# Fitting an antibody to an acidic patch on CyaY

How does a protein grip a surface crowded with carboxylates? Aspartate and glutamate are comfortable in water, and a binder that covers them must replace the hydrogen bonds they give up. That was the problem posed by this site on the iron donor protein CyaY from Bryobacterales.

The target: MLTDQEFQQRVDQTLETVFAKLAGASDDYDFDVDMNNGALTVEFEEPRERFVVSPNSPVKQIWVSAHVQSYKFDWKPEADAFVLPDSGQTLEDLMVSAIQKRIPDFHL

The starting antibody Fv: VH: EVQLVESGGGLVQPGRSLRLSCAASGFTSSLKQMNWVRQAPGKGLEWVSGINKDSTRISYADSVQGRFTISRDNGKNSLYLQMNSLRAEDTALYFCAKGYIIGKPNIYFSVWGQGTMVTVSS VL: QSELTQPRSVSGSPGQSVTISCTGSSSNIGAGAVVHWYQQHPGKAPKLLISGDDKRASGVPDRFSGSKSGNTASLTISGLQAEDEADYYCQSWDSSSNAYVFGTGTDVTVL

Modelled complex:
């Protein structure tokens, strides 16, 4: 069970890693990425759409809103990562697949 | 809702200069790749120049290299084309076009203005 | 430097199909560069029809379709309608000139 401090540390590391990769890719693909107040956002134009990645400290999860759906990531010590319980996908895996629905050729 | 509006066209003599402007409105996120595309009367489309969001990657068609300068002011959501040493073959309708990036260098032009006419004649 | 070659004109009767070819070279379409298609009515700005070889833009009827093989991309208009009378341009990236290149344009006439 993660303490609040442990949870926040792992969230910060996870979001900064994913942010850095998406920011690097945003020069090659038509989306914007930003990090504000501990939340990561990905924004598209034409048609307008926004994905939001934010921590939920009370439940020790990372929450993602994308394509009118919600995804809740649990910390898995054996994976050393936040993953979706059902699929084992990491945050990076989900963000790549979500962006690919808008930009089919997208890859990191 | 999203709109690009060009201005600054006109009749000029060969060897003179002209500056085109393009005002963008209705966009919710930053504009990334922006372009000028021209069309001579009765002719096809010709890409002229493109510029990325932070103006660190700028490119020109060979026909205008060294004579035209593209620039942008993101604070004003504006794109510019400085055209020096104009020639008769530069006579065209000049469109401002927003690029949509689908894996650099591949883009398509997703939003177009209605164009501003440049006529270079004695 | 490189230009994409299109037929100057094609024509068809209402309800028929027409196909517009767009032929490039090993520095663009032949190197795998994707092809986009635009429609332009007289006095109007171009409008995107097809992006990424075969993906219809929002609001474009399904009678428009795109394909690509080798050095050649194709736009097919099935069930031709009067409003389809316009000029059509393909567009791609050319690595030899480091430029975006358009096709020579095709005038579609509905008989």
């Amino acid at each position: 069970m993660l303490t609040d401090q442990e949870f926040q540390q792992r969230v910060d590391q996870t979001l900064e890693t994913v942010f850095a990769k998406l920011a690097g890719a945003s020069d090659d693909y038509d989306f914007d990425v930003d990090m504000n107040n501990g939340a990561l956002t990905v924004e598209f134009e034409e048609p307008r759409e926004r994905f939001v990645v934010s921590p939920n400290s009370p439940v020790k999860q990372i929450w993602v809103s994308a394509h009118v759906q919600s995804y809740k990531f649990d910390w898995k010590p054996e994976a050393d990562a936040f993953v979706l319980p059902d699929s084992g996908q990491t945050l990076e895996d989900l963000m790549v697949s979500a962006i690919q629905k808008r930009i089919p050729d997208f890859h990191l | 809702e999203v709109q690009l509006v060009e201005s600054g066209g006109g009749l000029v003599q060969p060897g003179r200069s002209l500056r085109l402007s393009c005002a963008a409105s209705g966009f919710t996120s930053s504009l990334k790749q922006m372009n000028w595309v021209r069309q001579a009367p009765g002719k096809g489309l010709e890409w002229v120049s493109g510029i990325n969001k932070d103006s660190t990657r700028i490119s020109y068609a060979d026909s205008v290299q060294g004579r035209f300068t593209i620039s942008r002011d993101n604070g004003k959501n504006s794109l510019y084309l400085q055209m020096n040493s104009l020639r008769a073959e530069d006579t065209a309708l000049y469109f401002c076009a927003k690029g949509y990036i689908i894996g650099k260098p591949n883009i398509y032009f997703s939003v177009w203005g209605q164009g501003t006419m440049v006529t270079v004649s004695s | 430097q490189s230009e994409l070659t299109q037929p100057r004109s094609v024509s068809g009767s209402p309800g028929q199909s027409v196909t517009i070819s767009c032929t490039g070279s090993s520095s663009n379409i032949g190197a795998g560069a994707v092809v986009h298609w635009y429609q332009q009515h007289p006095g109007k700005a171009p409008k995107l029809l097809i992006s990424g070889d075969d993906k219809r833009a929002s609001g474009v009827p399904d009678r428009f379709s795109g394909s690509k093989s080798g050095n050649t991309a194709s736009l097919t208009i099935s069930g031709l309608q009067a409003e389809d009378e316009a000029d059509y341009y393909c567009q791609s990236w050319d690595s030899s000139s480091n430029a975006y290149v358009f096709g020579t344009g095709t005038d579609v006439t509905v008989l």

Every structure, and every gain, loss or tie in binding, was computed rather than measured. Residues were numbered sequentially along each chain, with heavy and light marking the antibody's. Each mutant was compared with the parent, meaning the best design up to that point.

## Heavy tyrosine 100 to lysine

Heavy Tyr100, in CDR-H3, rested against target Asp30. Introducing lysine gave a steep decline in predicted binding. The mutant could not be placed reliably, but a positive charge apparently did not substitute for the ring, even beside an acid.

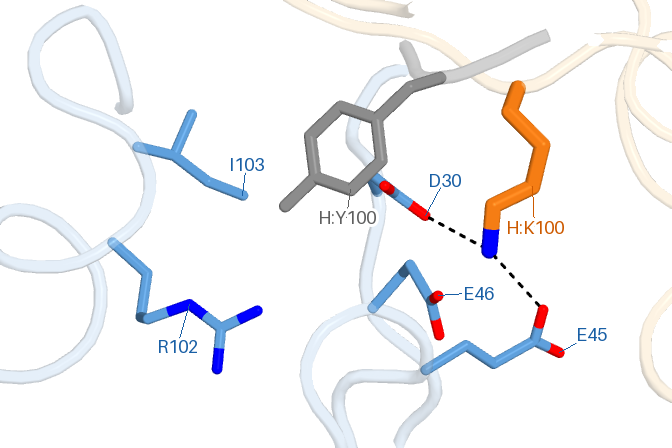
Heavy tyrosine 100 (gray) to lysine (orange), with target Asp30, Glu45, Glu46, Arg102 and Ile103 in blue. In every panel, a dashed line is a polar contact in that particular model; a bond that most other predictions lack is treated as absent in the text.

## Heavy glycine 99 to tyrosine

Next door, heavy Gly99 only grazed target Asp30. In the modelled complex, tyrosine was a strongly affinity-reducing swap. No trustworthy pose emerged; perhaps the loop had no room for so large a ring.

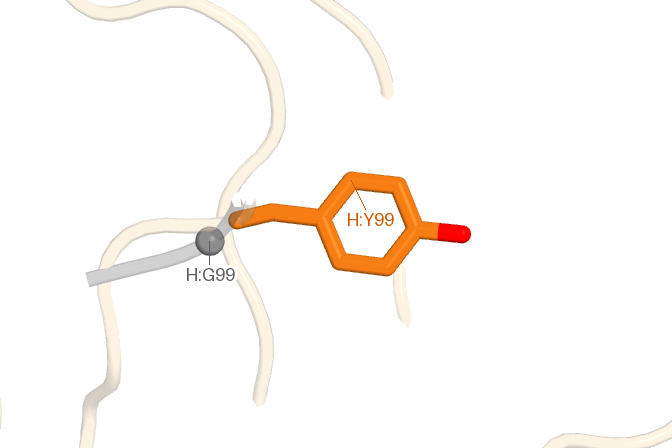
Heavy glycine 99 to tyrosine, with no target residue near enough to draw.

## Heavy lysine 98 to serine

Heavy Lys98 formed a salt bridge with target Asp30. The serine mutant's predicted binding underperformed the parent's. Its contacts were uncertain, but a short, neutral side chain could not have kept that charge pair, which probably explained the loss.

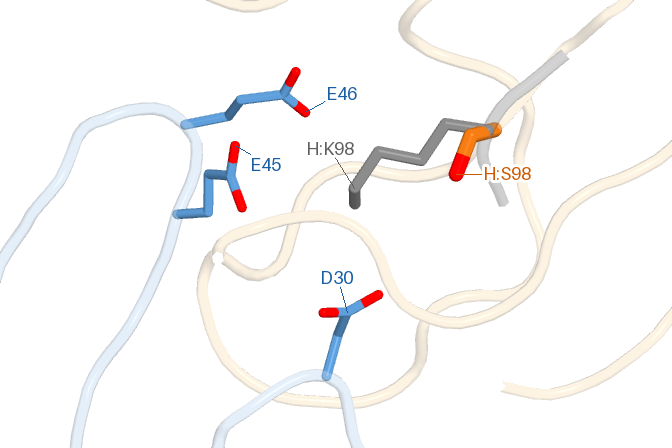
Heavy lysine 98 to serine, overlaid on the parent's pose beside target Asp30, Glu45 and Glu46.

## Heavy serine 30 to arginine

Over in CDR-H1, heavy Ser30 hydrogen-bonded to target Asp32 through both backbone and side chain. Putting in arginine brought a decline in computed binding. The complex was poorly defined, though a small hydroxyl plausibly suited this close approach better than a long cation.

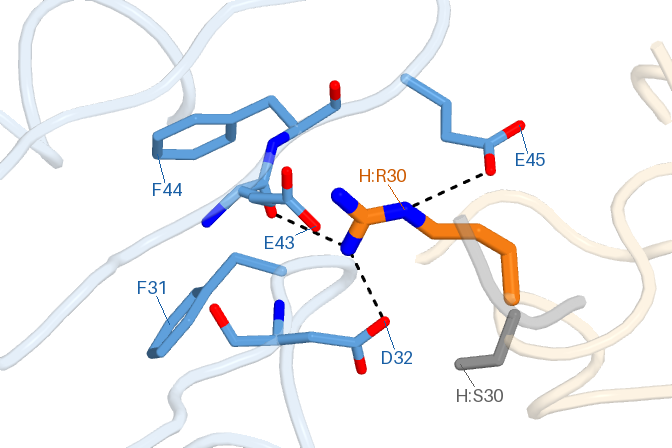
Heavy serine 30 to arginine, near target Asp32, Glu43 and Glu45.

## Heavy isoleucine 102 to leucine

Heavy Ile102, in CDR-H3, brushed target Asp28, Tyr29, Ile103 and Asp105. For the antibody on CyaY, leucine was predicted to reduce affinity. There was no dependable structure to inspect, and such faint contacts did not explain why moving a branch mattered.

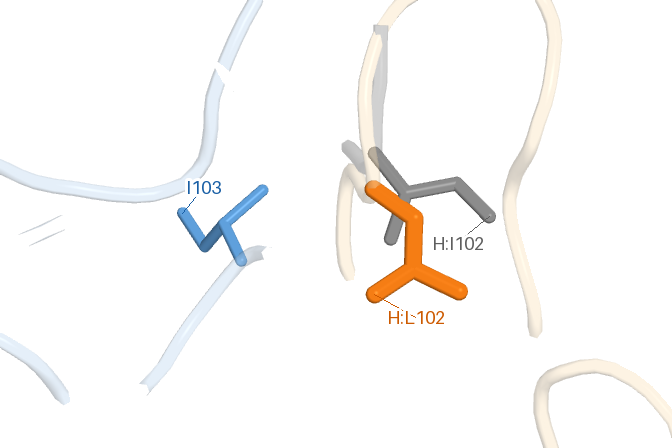
Heavy isoleucine 102 to leucine, beside target Ile103.

## Heavy glycine 103 to tyrosine

Heavy Gly103 shared a backbone-to-backbone hydrogen bond with target Asp28. The tyrosine mutant's computed binding fell far short of the parent's. Its placement was unresolved, but the added side chain may have forced the loop out of the shape that bond required.

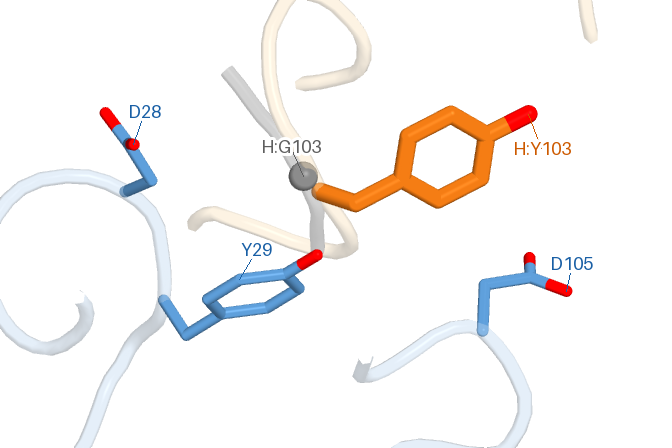
Heavy glycine 103 to tyrosine, with target Asp28, Tyr29 and Asp105.

## Heavy lysine 53 to serine

In CDR-H2, heavy Lys53 made only glancing contact with target Asp32. Introducing serine produced essentially no shift in predicted binding, and the parent stayed. The serine just reached target Asp27, suggesting that neither residue contributed much.

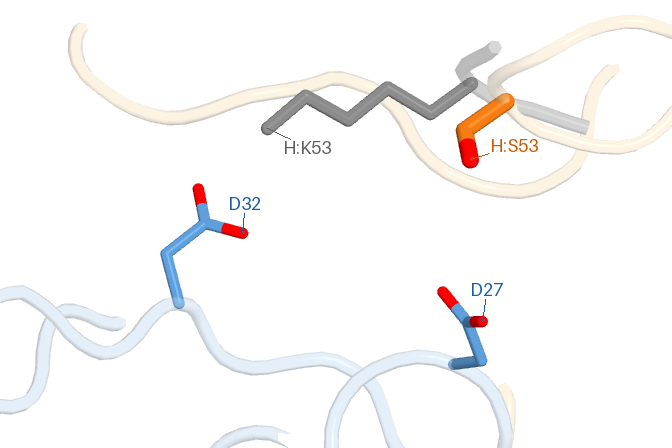
Heavy lysine 53 to serine, near target Asp27 and Asp32.

## Heavy phenylalanine 27 to asparagine

Heavy Phe27, in CDR-H1, lay against target Glu45. In the computed complex, asparagine reduced affinity sharply. No clear pose remained. Glutamate has a hydrocarbon stem beneath its charge, and the ring may have covered that stem or braced its own loop.

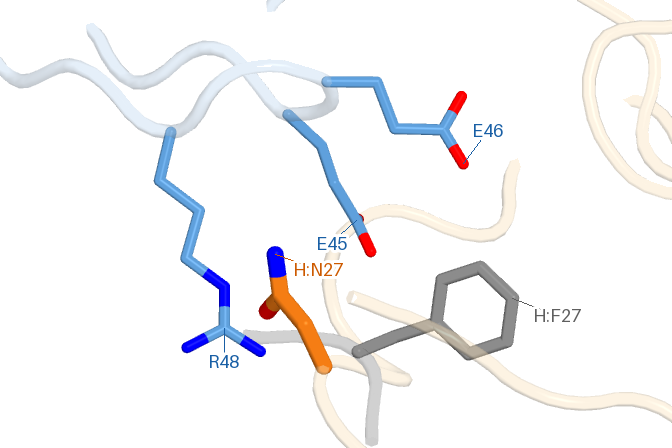
Heavy phenylalanine 27 to asparagine, overlaid on the parent's pose with target Glu45, Glu46 and Arg48.

## Heavy arginine 57 to phenylalanine

Heavy Arg57, in CDR-H2, skimmed target Asp27 and Asp28. The phenylalanine mutant outperformed the parent in predicted binding and became the new parent. Yet the ring made no lasting contact with CyaY, and heavy Thr28 lost a hydrogen bond to target Arg48. The contacts left this gain unexplained.

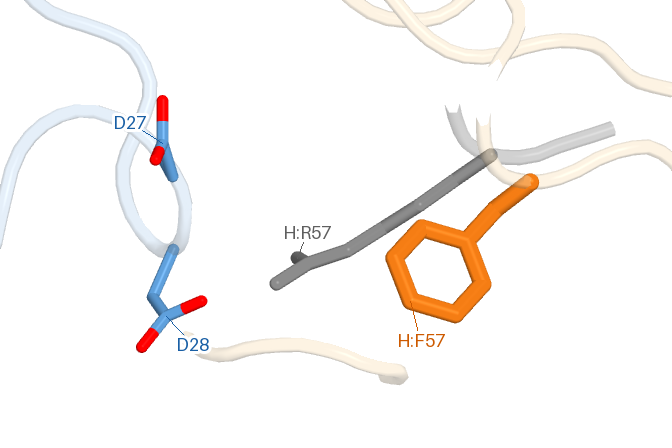
Heavy arginine 57 to phenylalanine, with target Asp27 and Asp28.

## Heavy serine 29 to threonine

Heavy Ser29, in CDR-H1, touched target Asp32 and Glu45, hydrogen-bonding to the latter through backbone and side chain. Introducing threonine improved computed binding, so this swap was carried forward too.

Threonine kept those bonds and also reached target Glu43 and Phe44. Its extra methyl group probably made for a snugger fit, outweighing the packing lost between heavy Lys98 and target Glu46, and between heavy Tyr100 and target Ile103.

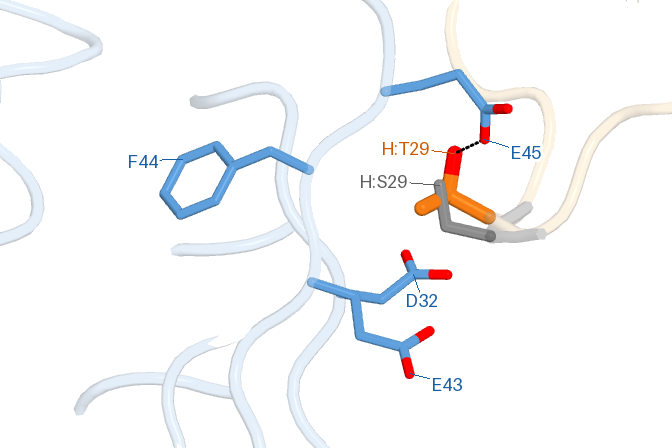
Heavy serine 29 to threonine, among target Asp32, Glu43, Phe44 and Glu45.

## Heavy lysine 32 to leucine

Heavy Lys32 formed a salt bridge with target Asp32, hydrogen-bonded to the backbone of target Ser26 and Phe31, and leaned on target Asp30 and Phe31. In the modelled complex, leucine was a severely affinity-reducing swap. The mutant found no convincing position, most likely because a hydrocarbon could replace none of the ammonium group's polar bonds.

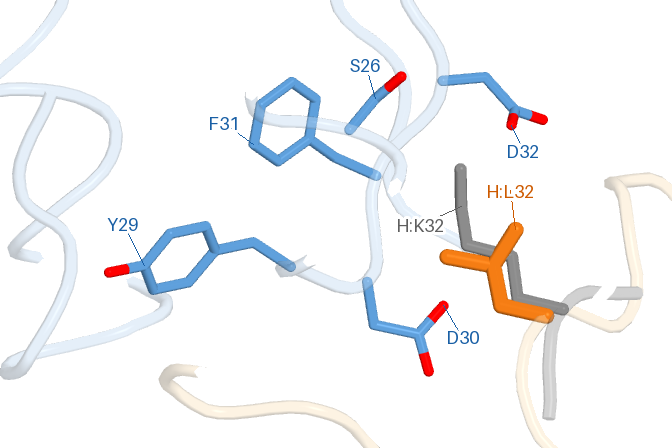
Heavy lysine 32 to leucine, with target Ser26, Asp30, Phe31 and Asp32.

## Heavy threonine 29 to isoleucine

Heavy Thr29 now sat against target Asp32, Glu43, Phe44 and its hydrogen-bond partner, Glu45. The isoleucine mutant's predicted binding trailed far behind the parent's. Its geometry was uncertain, but isoleucine kept the branching while trading the hydroxyl for a larger, oily group. Taken with serine, this suggested that the position needed a hydroxyl on a compact frame.

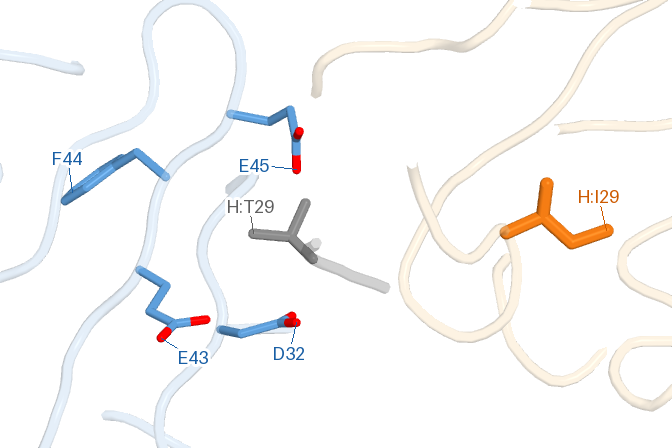
Heavy threonine 29 to isoleucine, overlaid on the parent's pose among target Asp32, Glu43, Phe44 and Glu45.

## Heavy tyrosine 100 to asparagine

Heavy Tyr100 still rested on target Asp30. Bringing in asparagine gave a large drop in expected binding, with no reliable pose. Both a cation and a neutral amide had now fared badly here, pointing to the broad aromatic side chain as the likely requirement.

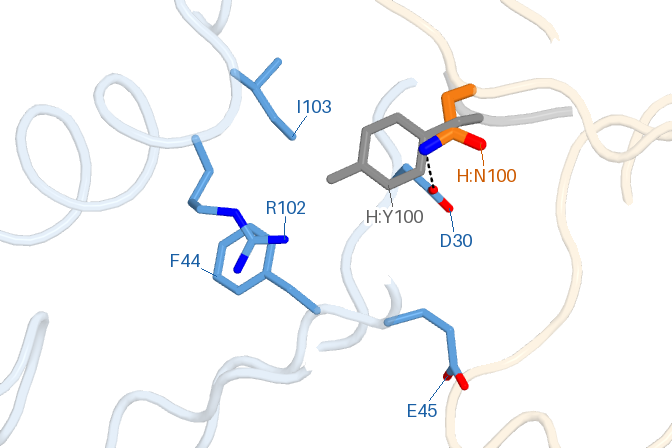
Heavy tyrosine 100 to asparagine, near target Asp30, Phe44, Glu45 and Ile103.

## Heavy isoleucine 101 to leucine

Heavy Ile101 pressed against target Asp28 and Tyr29 while its backbone hydrogen-bonded to target Asp30. For the antibody on CyaY, leucine was predicted to enhance affinity, and this mutant became the parent.

Leucine preserved those contacts and added packing against target Asp30, perhaps because its branch lay farther from the backbone. The gain came although heavy Lys32 stopped packing against target Phe31 and heavy Lys104 lost its backbone bond to target Asp28.

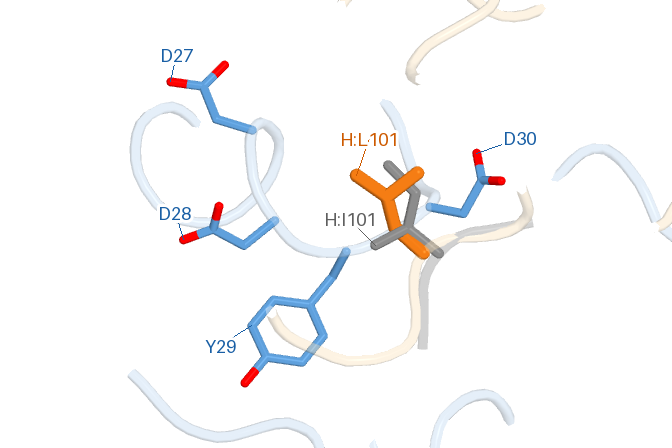
Heavy isoleucine 101 to leucine, alongside target Asp27, Asp28, Tyr29 and Asp30.

## Heavy glycine 99 to alanine

Heavy Gly99 remained in faint contact with target Asp30. The alanine mutant's computed binding paralleled the parent's, so glycine stayed. Alanine likewise only grazed that aspartate, and heavy Leu101 lost one of its backbone bonds to it. Apparently the loop could accommodate a methyl group, though not tyrosine's ring.

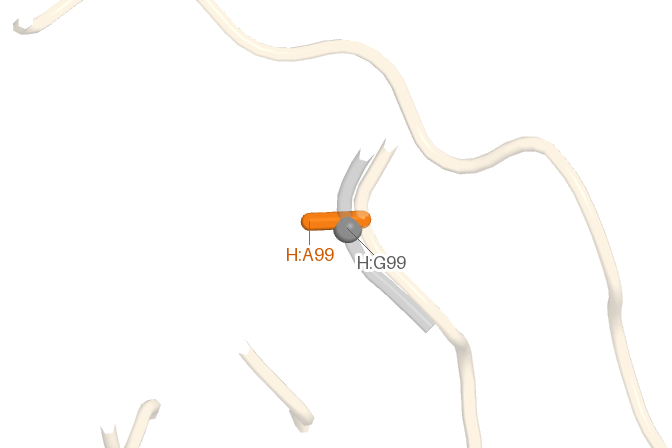
Heavy glycine 99 to alanine, with no target residue close enough to show.

## Heavy glycine 103 to arginine

Heavy Gly103 still held its backbone bond to target Asp28. Introducing arginine caused a steep fall in predicted binding, and the complex could not be modelled with confidence. As with tyrosine, the likely trouble was bulk or lost backbone freedom, which a complementary charge did not offset.

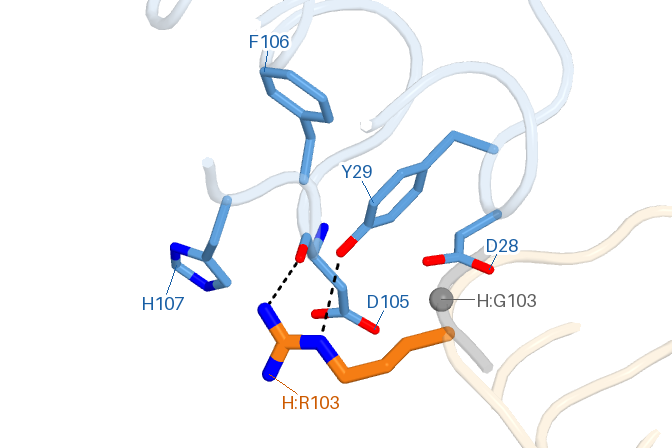
Heavy glycine 103 to arginine, near target Asp28, Tyr29 and Asp105.

## What CyaY asked of a binder

The best design carried three heavy-chain swaps: serine 29 to threonine, arginine 57 to phenylalanine and isoleucine 101 to leucine. Its predicted binding was far better than the start's, with moderate confidence in the modelled interface.

Its sequence: VH: EVQLVESGGGLVQPGRSLRLSCAASGFTTSLKQMNWVRQAPGKGLEWVSGINKDSTFISYADSVQGRFTISRDNGKNSLYLQMNSLRAEDTALYFCAKGYLIGKPNIYFSVWGQGTMVTVSS VL: QSELTQPRSVSGSPGQSVTISCTGSSSNIGAGAVVHWYQQHPGKAPKLLISGDDKRASGVPDRFSGSKSGNTASLTISGLQAEDEADYYCQSWDSSSNAYVFGTGTDVTVL

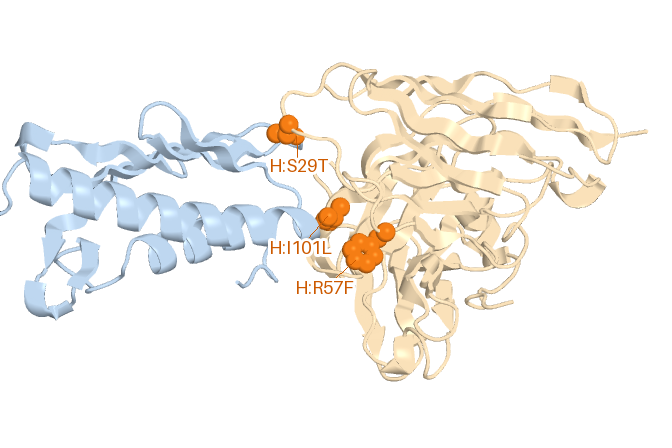
The whole final complex, with CyaY pale blue, the antibody pale orange and side chains that differ from the start as orange spheres.

CDR-H1 and CDR-H3 carried the interface, while the light chain offered only Lys55 against target Pro104. The predictions favored lysines with definite partners: heavy Lys32 with target Asp32, and heavy Lys98 with target Asp30 and Glu46. They favored small hydroxyl side chains at heavy Thr29 and Ser30, facing target Glu45 and Asp32, and aromatic rings at heavy Phe27 and Tyr100. Along CDR-H3 they preferred leucine at heavy 101, isoleucine at 102, glycine at 103, and glycine or alanine at 99. They also preferred heavy Phe57, for no evident reason.

They disfavored bulk in place of those glycines, hydrocarbon in place of well-paired polar groups, and new positive charges at the expense of existing contacts. Even on this acidic surface, the predictions favored charge only where it came with a good fit.